# Reading an Interface: A Minibinder on an HNH Homing Endonuclease

The target is an HNH homing endonuclease from Zindervirus, a member of a family of DNA-cutting enzymes. The binder is a 75-residue minibinder.

Target sequence: MELWLPVKGYEGRYSVSNRGVVVSHLTGKQLTQSCNTFGYKQVSLHKDGKQVSKTVHRLVAEVFIPNHNSLPFVNHKDEDKTNNDVSNLEWCTCQYNTEYSCAKEFTFISPEGKVVDVFNLSSFCKANKLDKAAMQKVSAGLRKSHKGWKSTT

Starting binder sequence: SKALYFGEKISEYMLEFNLNGDYEKAYKGLEEVEREIKSLLENDKSLSEEERETFKNILDLVQRIKKGVKEAINQ

Co-folded model of the target and the binder:
């Protein structure tokens, strides 16, 4: 079931669906979604002569998911930052999504049993032909292994 | 502008649906907006081709929103 609500702070101008689609009321068209440097989908919103980039997952959560405890972050449950269906989103106290945590270290156990420190997960996964989302799940304890790579915990 | 007017009306009924739970009132309000846009497209000869395309797109949006409200009524 596709449901629509006005984008918070942009009532009358933009709406967002529970599936992560953003539309302009002024043109009737979907907004183009781009990826930011952290892999999140974003749209450009215009109001009062100002243009602001907003991440889609936050737009969905702000209107569809109650946030009674004023939690600061929105998490993708399946760790796919392009899956902005409301069922995949939750408010959280931890920044599982490292939008501003560029220096975060990861530590894995290689298939050979060696401890490997990782300072940039995207670059590491590219260099080792690994799936980044799977490695994030391994590091978070949500998955035991990926291609033989394991968490130290 | 007329596009902003319709956008504000659509937003009002989406909030009526979500906040007040009066799905029938929200649906009827969206039907009224739909009729207003159809009348505009049929009767306003001063619309440019660009404006006509814009209001056709807004009409399609209203119809998608209205469908979601009706599916919620039927659950």

The site on the target combines a strand surface, with Leu3, Trp4, Leu5, Pro6, Ser15 and Val23, and neighbouring loops that include Met1, Glu2, Gly12 and the stretch from His25 to Lys29. The binder meets it with helix 1 and helix 3. Greasy side chains fill much of the contact, and binder Arg64 forms a salt bridge with target Glu2.

Every structure and every binding outcome here comes from computation, not from an experiment. Each candidate carries one or two mutations and is compared with the parent, the best design so far.

## Leucine 61 to methionine

Leu61, on helix 3 of the binder, packs against target Val23. Methionine is also greasy, but longer and more flexible. Does this mutation weaken the interaction between the binder and the target?

No, the interaction is predicted to tighten. Met61 keeps Val23 and also reaches His25 and Gly28, although nearby Asn57 loses a hydrogen bond to the backbone of Thr27. The longer side chain probably pays for that loss with its wider contact. Met61 joins the parent.

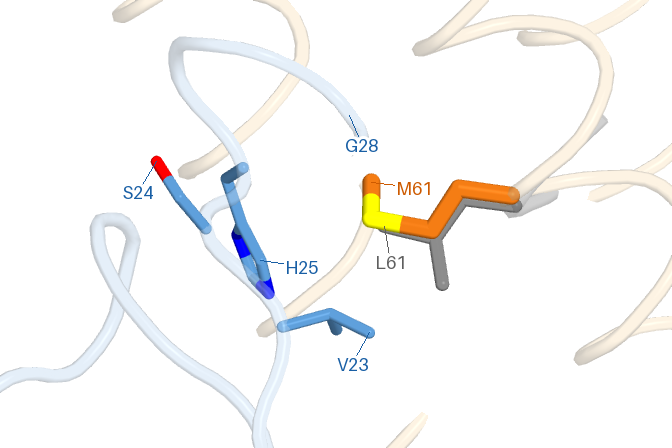
Leucine 61 to methionine, with the old side chain in gray, the new one in orange and target residues Val23, Ser24, His25 and Gly28 in blue. Dashes in these pictures mark polar contacts in a single prediction; only those that persist from model to model count as bonds in the text.

## Glycine 7 to alanine, with threonine 54 to asparagine

On helix 1, the backbone of Gly7 hydrogen-bonds to target His25. On helix 3, Thr54 packs on Thr27. This candidate adds a methyl group at the first position and a longer, polar amide at the second. What verdict would you give the pair for binding the target?

Unfavourable: predicted binding drops sharply. The model no longer places the binder reliably on the site, so there are no new contacts to read. The two mutations arrive together, and the blame can't be divided between them. The parent stays as it is.

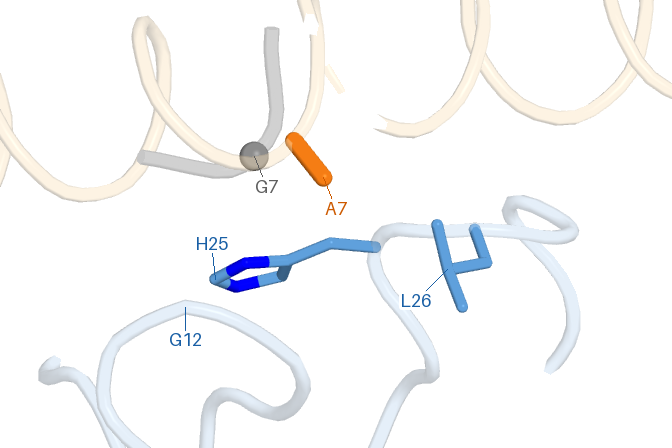
Glycine 7 to alanine, shown with target residues Gly12, His25 and Leu26.

## Leucine 15 to alanine, with arginine 64 to lysine

Leu15 on helix 1 packs on target Pro6. Arg64 on helix 3 lies against Glu2 and Trp4 and holds the salt bridge with Glu2. Alanine is much smaller than leucine, while lysine keeps arginine's positive charge. Does this candidate have better affinity for the target than the parent?

No, its predicted affinity is far poorer, and no dependable placement emerges. Lost greasy surface at position 15 may contribute, as may the change of charged group at 64, but the pair doesn't separate them. The parent is kept.

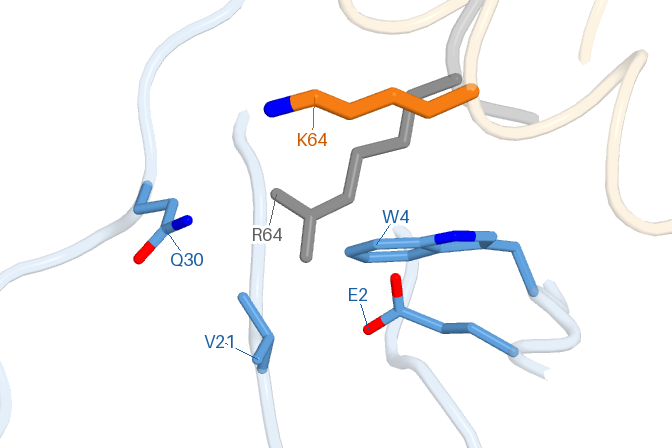
Arginine 64 to lysine, shown with target residues Glu2, Trp4, Val21 and Gln30.

## Glutamate 8 to lysine, with isoleucine 65 to alanine

Glu8, on helix 1, only grazes target Gly12. Ile65, on helix 3, packs on Trp4. One mutation reverses a charge at the rim; the other trims a greasy side chain. Do they weaken the interaction?

Yes, by a large margin in the prediction, and the binder again loses a trustworthy position on the target. Less greasy contact with Trp4 is a plausible cause, but the charge reversal could matter too. The parent does not change.

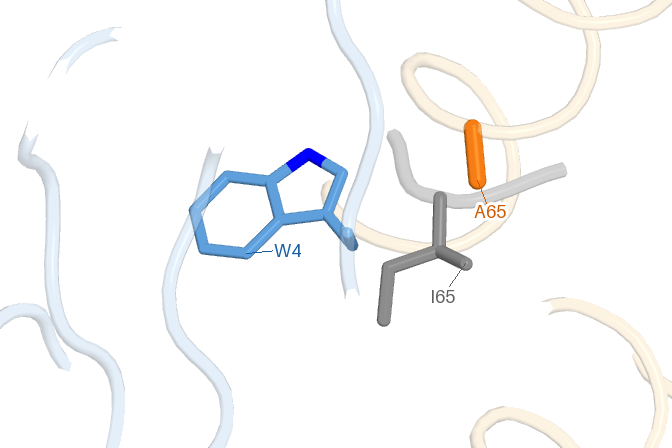
Isoleucine 65 to alanine, shown with target residue Trp4.

## Isoleucine 58 to histidine, with glycine 68 to asparagine

Ile58 packs on target His25. Gly68, further along helix 3, comes near Met1, Glu2 and Leu3 without making much contact. Both replacements bring polar side chains capable of hydrogen bonding. What verdict would you give them?

Unfavourable: binding is predicted to fall steeply. Yet the new bonds do form, from His58 to the backbone of His25 and from Asn68 to the backbone of Glu2. Meanwhile Ala3 loses Leu26, Ser11 loses Pro6 and Met14 loses Leu5. The added polar contacts probably don't repay the lost packing. The parent remains in place.

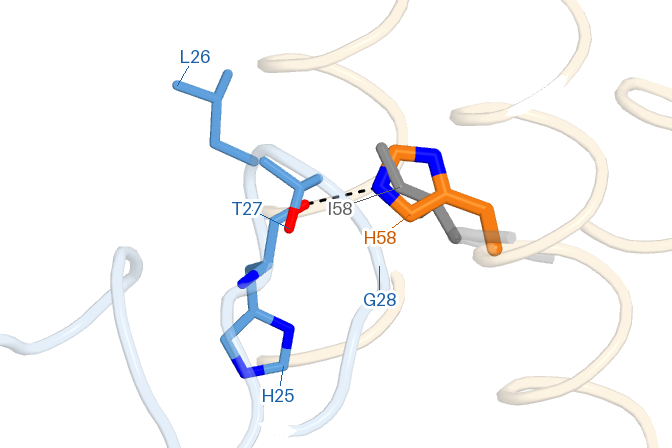
Isoleucine 58 to histidine, shown with target residues His25, Leu26, Thr27 and Gly28.

## Glycine 7 to alanine, with asparagine 18 to valine

The glycine 7 mutation returns with a different partner. Gly7 still offers its backbone hydrogen bond to His25, and Asn18, also on helix 1, packs on target Leu5. Valine swaps that polar amide for a greasy side chain. Does the candidate gain affinity over the parent?

No, predicted affinity is much poorer, with no reliable arrangement of the complex. Contacts alone don't explain why, and neither mutation can be singled out here. The parent carries on unaltered.

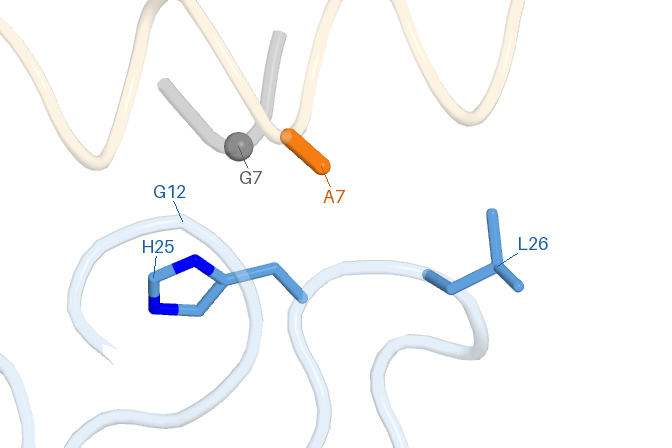
Glycine 7 to alanine, shown with target residues Gly12, His25 and Leu26.

## Glutamate 71 to arginine

Glu71 sits near the end of helix 3 and packs on target Met1. Arginine is longer and turns the negative charge positive. Does this single mutation weaken the interaction?

Yes, the predicted loss is large, and the binder's placement becomes unreliable. With only one mutation, the effect belongs to position 71. The reversed charge is the likeliest culprit, though the known contact, with Met1, doesn't show how it acts. Glu71 stays in the parent.

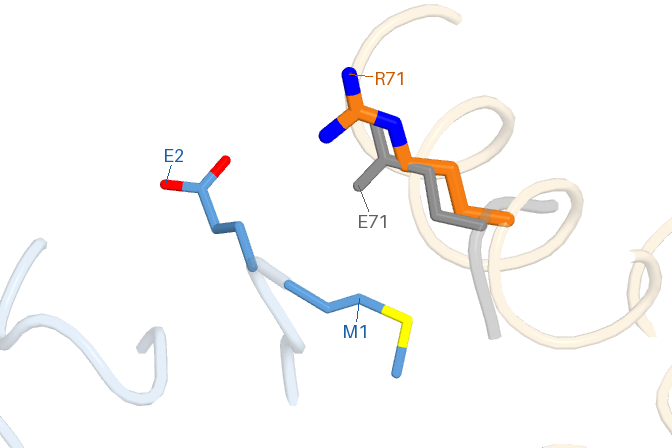
Glutamate 71 to arginine, shown with target residues Met1 and Glu2.

## Methionine 14 to leucine, with threonine 54 to asparagine

Met14, in the middle of helix 1, packs on Trp4, Leu5, Pro6 and Ser15 of the target. Thr54 touches Thr27. Leucine keeps position 14 greasy but more compact, and asparagine at 54 appears again, this time without alanine 7. What is your verdict?

Favourable: binding is predicted to rise by a large margin. Leu14 keeps Trp4, Leu5 and Pro6 while giving up Ser15. Asn54 hydrogen-bonds to the backbone of Leu26, and Ile58 gains Thr27. A compact greasy core plus a new polar link may explain the gain, but the credit is shared. Both mutations enter the parent.

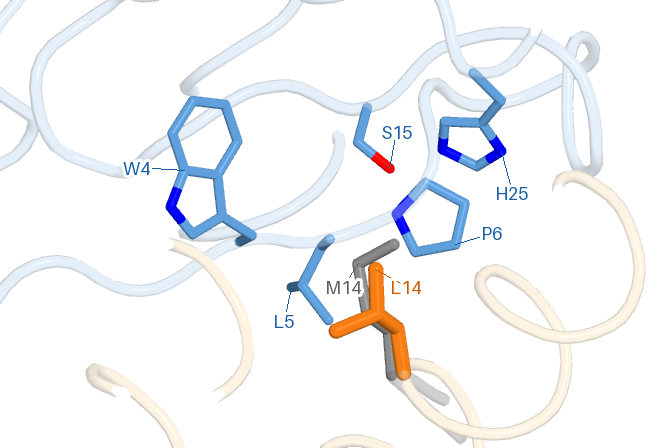
Methionine 14 to leucine, shown with target residues Trp4, Leu5, Pro6, Ser15 and His25.

## Glutamate 8 to aspartate, with alanine 72 to serine

Both positions lie at the edge: Glu8 grazes Gly12, and Ala72 grazes Met1. Aspartate keeps the charge on a shorter side chain, and serine adds a small hydroxyl. Does either help lift affinity above the parent's?

No, the pair is predicted to have poorer affinity. Asp8 and Ser72 still make only marginal contact, while nearby Ser11 loses its hydrogen bond to the backbone of Gly12. That loss may account for the drop, but which mutation causes it is unclear. The parent holds.

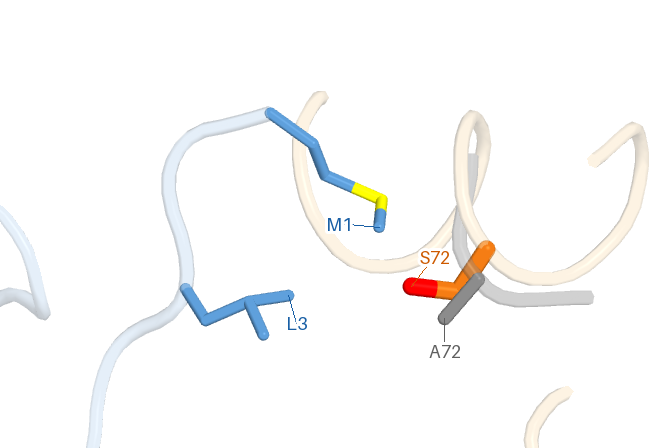
Alanine 72 to serine, shown with target residues Met1 and Leu3.

## Alanine 3 to tyrosine

Ala3, near the start of helix 1, packs on target Leu26, as does its neighbour Leu4. Tyrosine is far bulkier and aromatic. Does it weaken the interaction?

Yes, the prediction shows weaker binding. Tyr3 still packs on Leu26, but Leu4 no longer does. The large ring probably displaces a useful neighbour rather than adding to it. Ala3 remains in the parent.

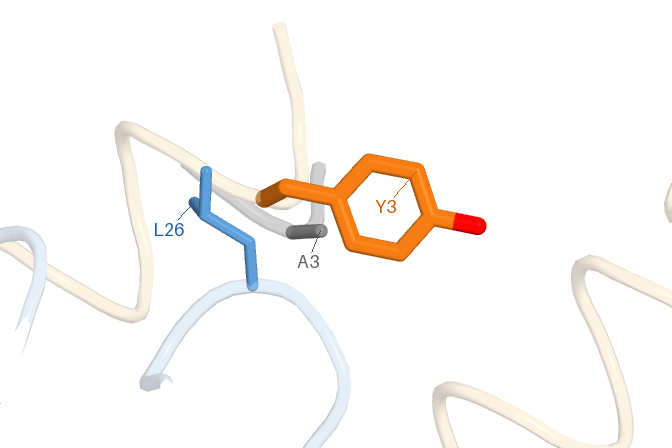
Alanine 3 to tyrosine, shown with target residue Leu26.

## Leucine 14 to tyrosine

Leu14 now packs on Trp4, Leu5 and Pro6. Tyrosine could offer an aromatic ring to this greasy patch, along with a hydroxyl. What verdict would you give it?

Unfavourable: predicted binding falls dramatically, and the complex has no dependable arrangement. The ring is probably too big for the space leucine fills. The parent keeps Leu14.

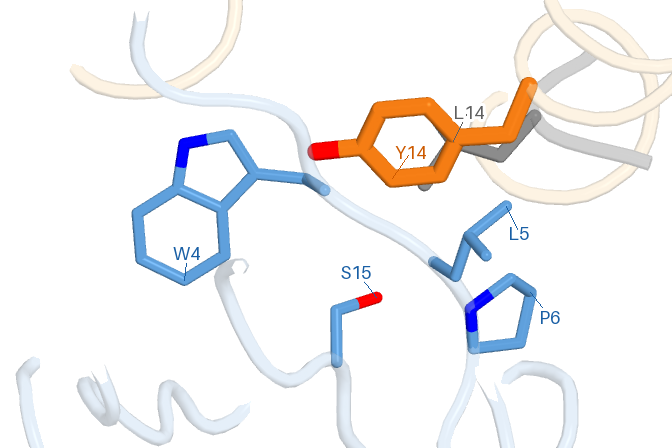
Leucine 14 to tyrosine, shown with target residues Trp4, Leu5, Pro6 and Ser15.

## Leucine 14 to tryptophan

Tryptophan tests the same contacts with a still larger aromatic side chain, this time without tyrosine's hydroxyl. Does it give better affinity than the parent has?

No, predicted affinity is far poorer, again without a credible placement. Since both aromatic replacements fail in the model, bulk looks like a better explanation than the hydroxyl. Leu14 stays.

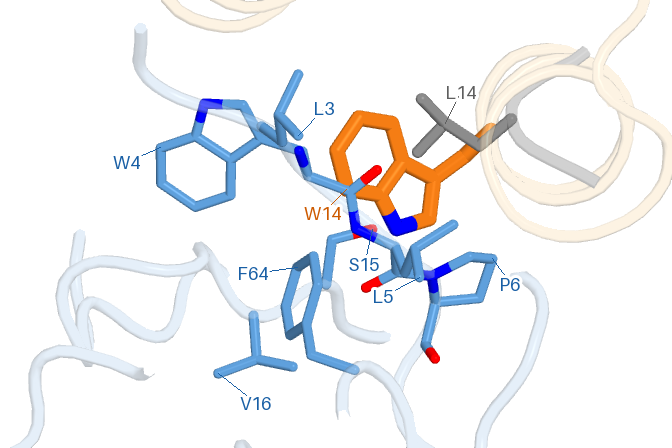
Leucine 14 to tryptophan, laid onto the earlier design's pose, with target residues Leu3, Trp4, Leu5, Pro6, Ser15, Val16 and Phe64.

## Leucine 14 to valine

Valine goes the other way: still greasy, but smaller than leucine. It faces the same Trp4, Leu5 and Pro6 surface. Does it weaken the interaction?

Yes, and the predicted weakening is large, with the binder's position uncertain once more. Valine probably fills too little of the space. The parent is unchanged.

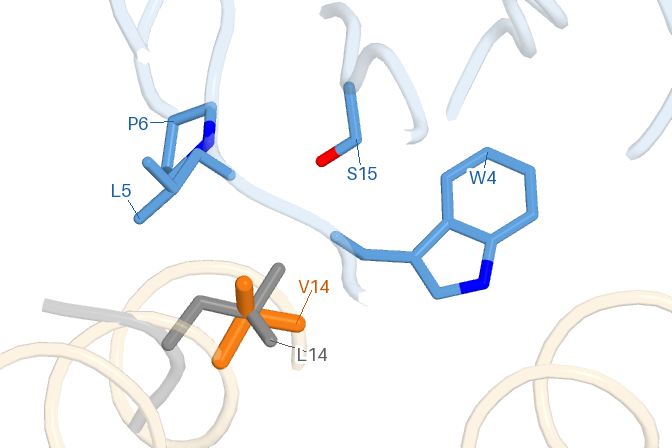
Leucine 14 to valine, shown with target residues Trp4, Leu5, Pro6 and Ser15.

## Methionine 61 to phenylalanine, with alanine 72 to tryptophan

Met61 packs on Val23, His25 and Gly28, while Ala72 only brushes Met1. Both mutations introduce large aromatic side chains on helix 3. What verdict would you give the pair?

Favourable: predicted binding goes up. Phe61 keeps Val23, gives up His25 and Gly28, and gains Trp4. Trp72 packs on Met1 and Leu3, Asn54 picks up Thr27, and Ile58 touches His25. Extra aromatic, greasy surface is the likely benefit, though the two contributions can't be separated. Both mutations join the parent.

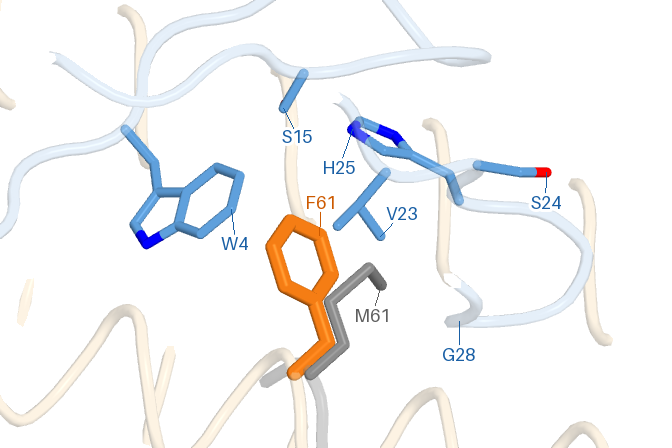
Methionine 61 to phenylalanine, shown with target residues Trp4, Val23, His25 and Gly28 among those drawn.

## Glycine 7 to alanine

Now the glycine 7 mutation stands alone. In the parent, the backbone of Gly7 hydrogen-bonds to His25. Does alanine improve affinity?

No, predicted affinity is about equal. Ala7 keeps the backbone bond and adds packing on His25 and Leu26, while Ala3 loses Leu26, Leu14 loses Leu5 and Ile58 loses His25. Gains and losses probably cancel. With no clear advantage, the parent keeps Gly7.

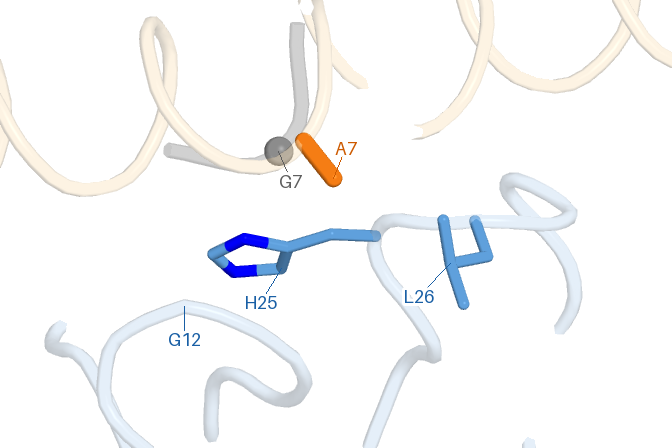
Glycine 7 to alanine, shown with target residues Gly12, His25 and Leu26.

## Glutamate 71 to tyrosine

Glu71 packs on Met1, close to where Trp72 also makes contact. Tyrosine exchanges its charge for an aromatic ring. Does that weaken the interaction?

Yes, binding is predicted to be weaker. Tyr71 still packs on Met1, but Trp72 loses that residue and Arg64 no longer packs on Glu2. The new ring may simply compete with its neighbours. Glu71 stays, and the parent stands as the best design overall.

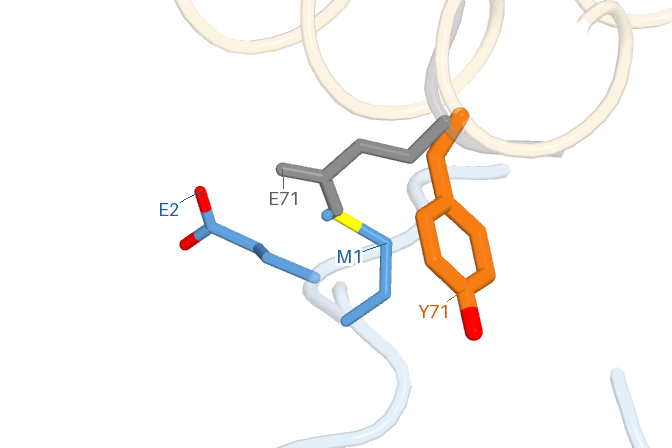
Glutamate 71 to tyrosine, shown with target residues Met1 and Glu2.

## The final design

The best design carries leucine 14, asparagine 54, phenylalanine 61 and tryptophan 72, and its predicted binding is far better than the starting binder's.

Final binder sequence: SKALYFGEKISEYLLEFNLNGDYEKAYKGLEEVEREIKSLLENDKSLSEEERENFKNILDFVQRIKKGVKEWINQ

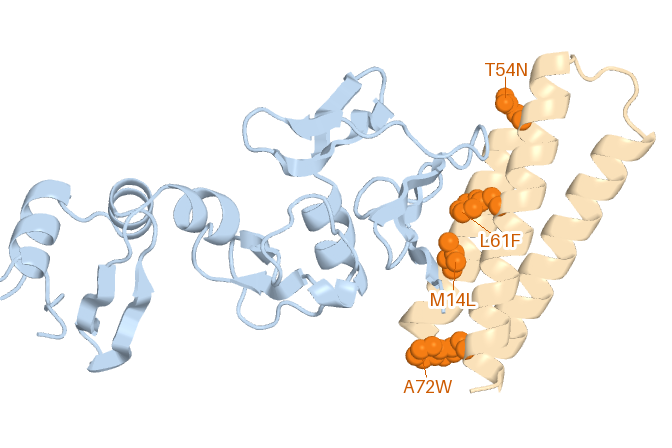
The whole final complex, with the target in pale blue, the binder in pale orange and the side chains that differ from the start as orange spheres.

## What this target wants from a binder

The predictions favor a greasy centre with a closely matched fit. Position 14, facing Trp4, Leu5 and Pro6, carries the clearest lesson: leucine suits it, while valine, tyrosine and tryptophan all fare far worse. Position 61 favors a larger greasy side chain against Val23; methionine improves on leucine, and phenylalanine does well alongside tryptophan 72. That tryptophan appears to suit the Met1 and Leu3 edge, though it was never tested alone.

Around this centre, it seems prudent to keep leucine 15 on Pro6, isoleucine 65 on Trp4, isoleucine 58 near His25, and arginine 64 paired with Glu2. Changes at these positions came only in pairs that fared far worse, so their separate weights remain unknown. Asparagine 54 offers a polar side chain to the loop at Leu26 and Thr27, but its value depends on its company: it appears in one pair that falls and one that rises.

Position 71 favors glutamate over arginine or tyrosine, and position 3 favors small alanine over tyrosine. Glycine 7 tolerates alanine in the final background without benefit. What to avoid, then, is bulk that displaces neighbours, trimmed greasy contacts, and new hydrogen bonds bought at the expense of packing.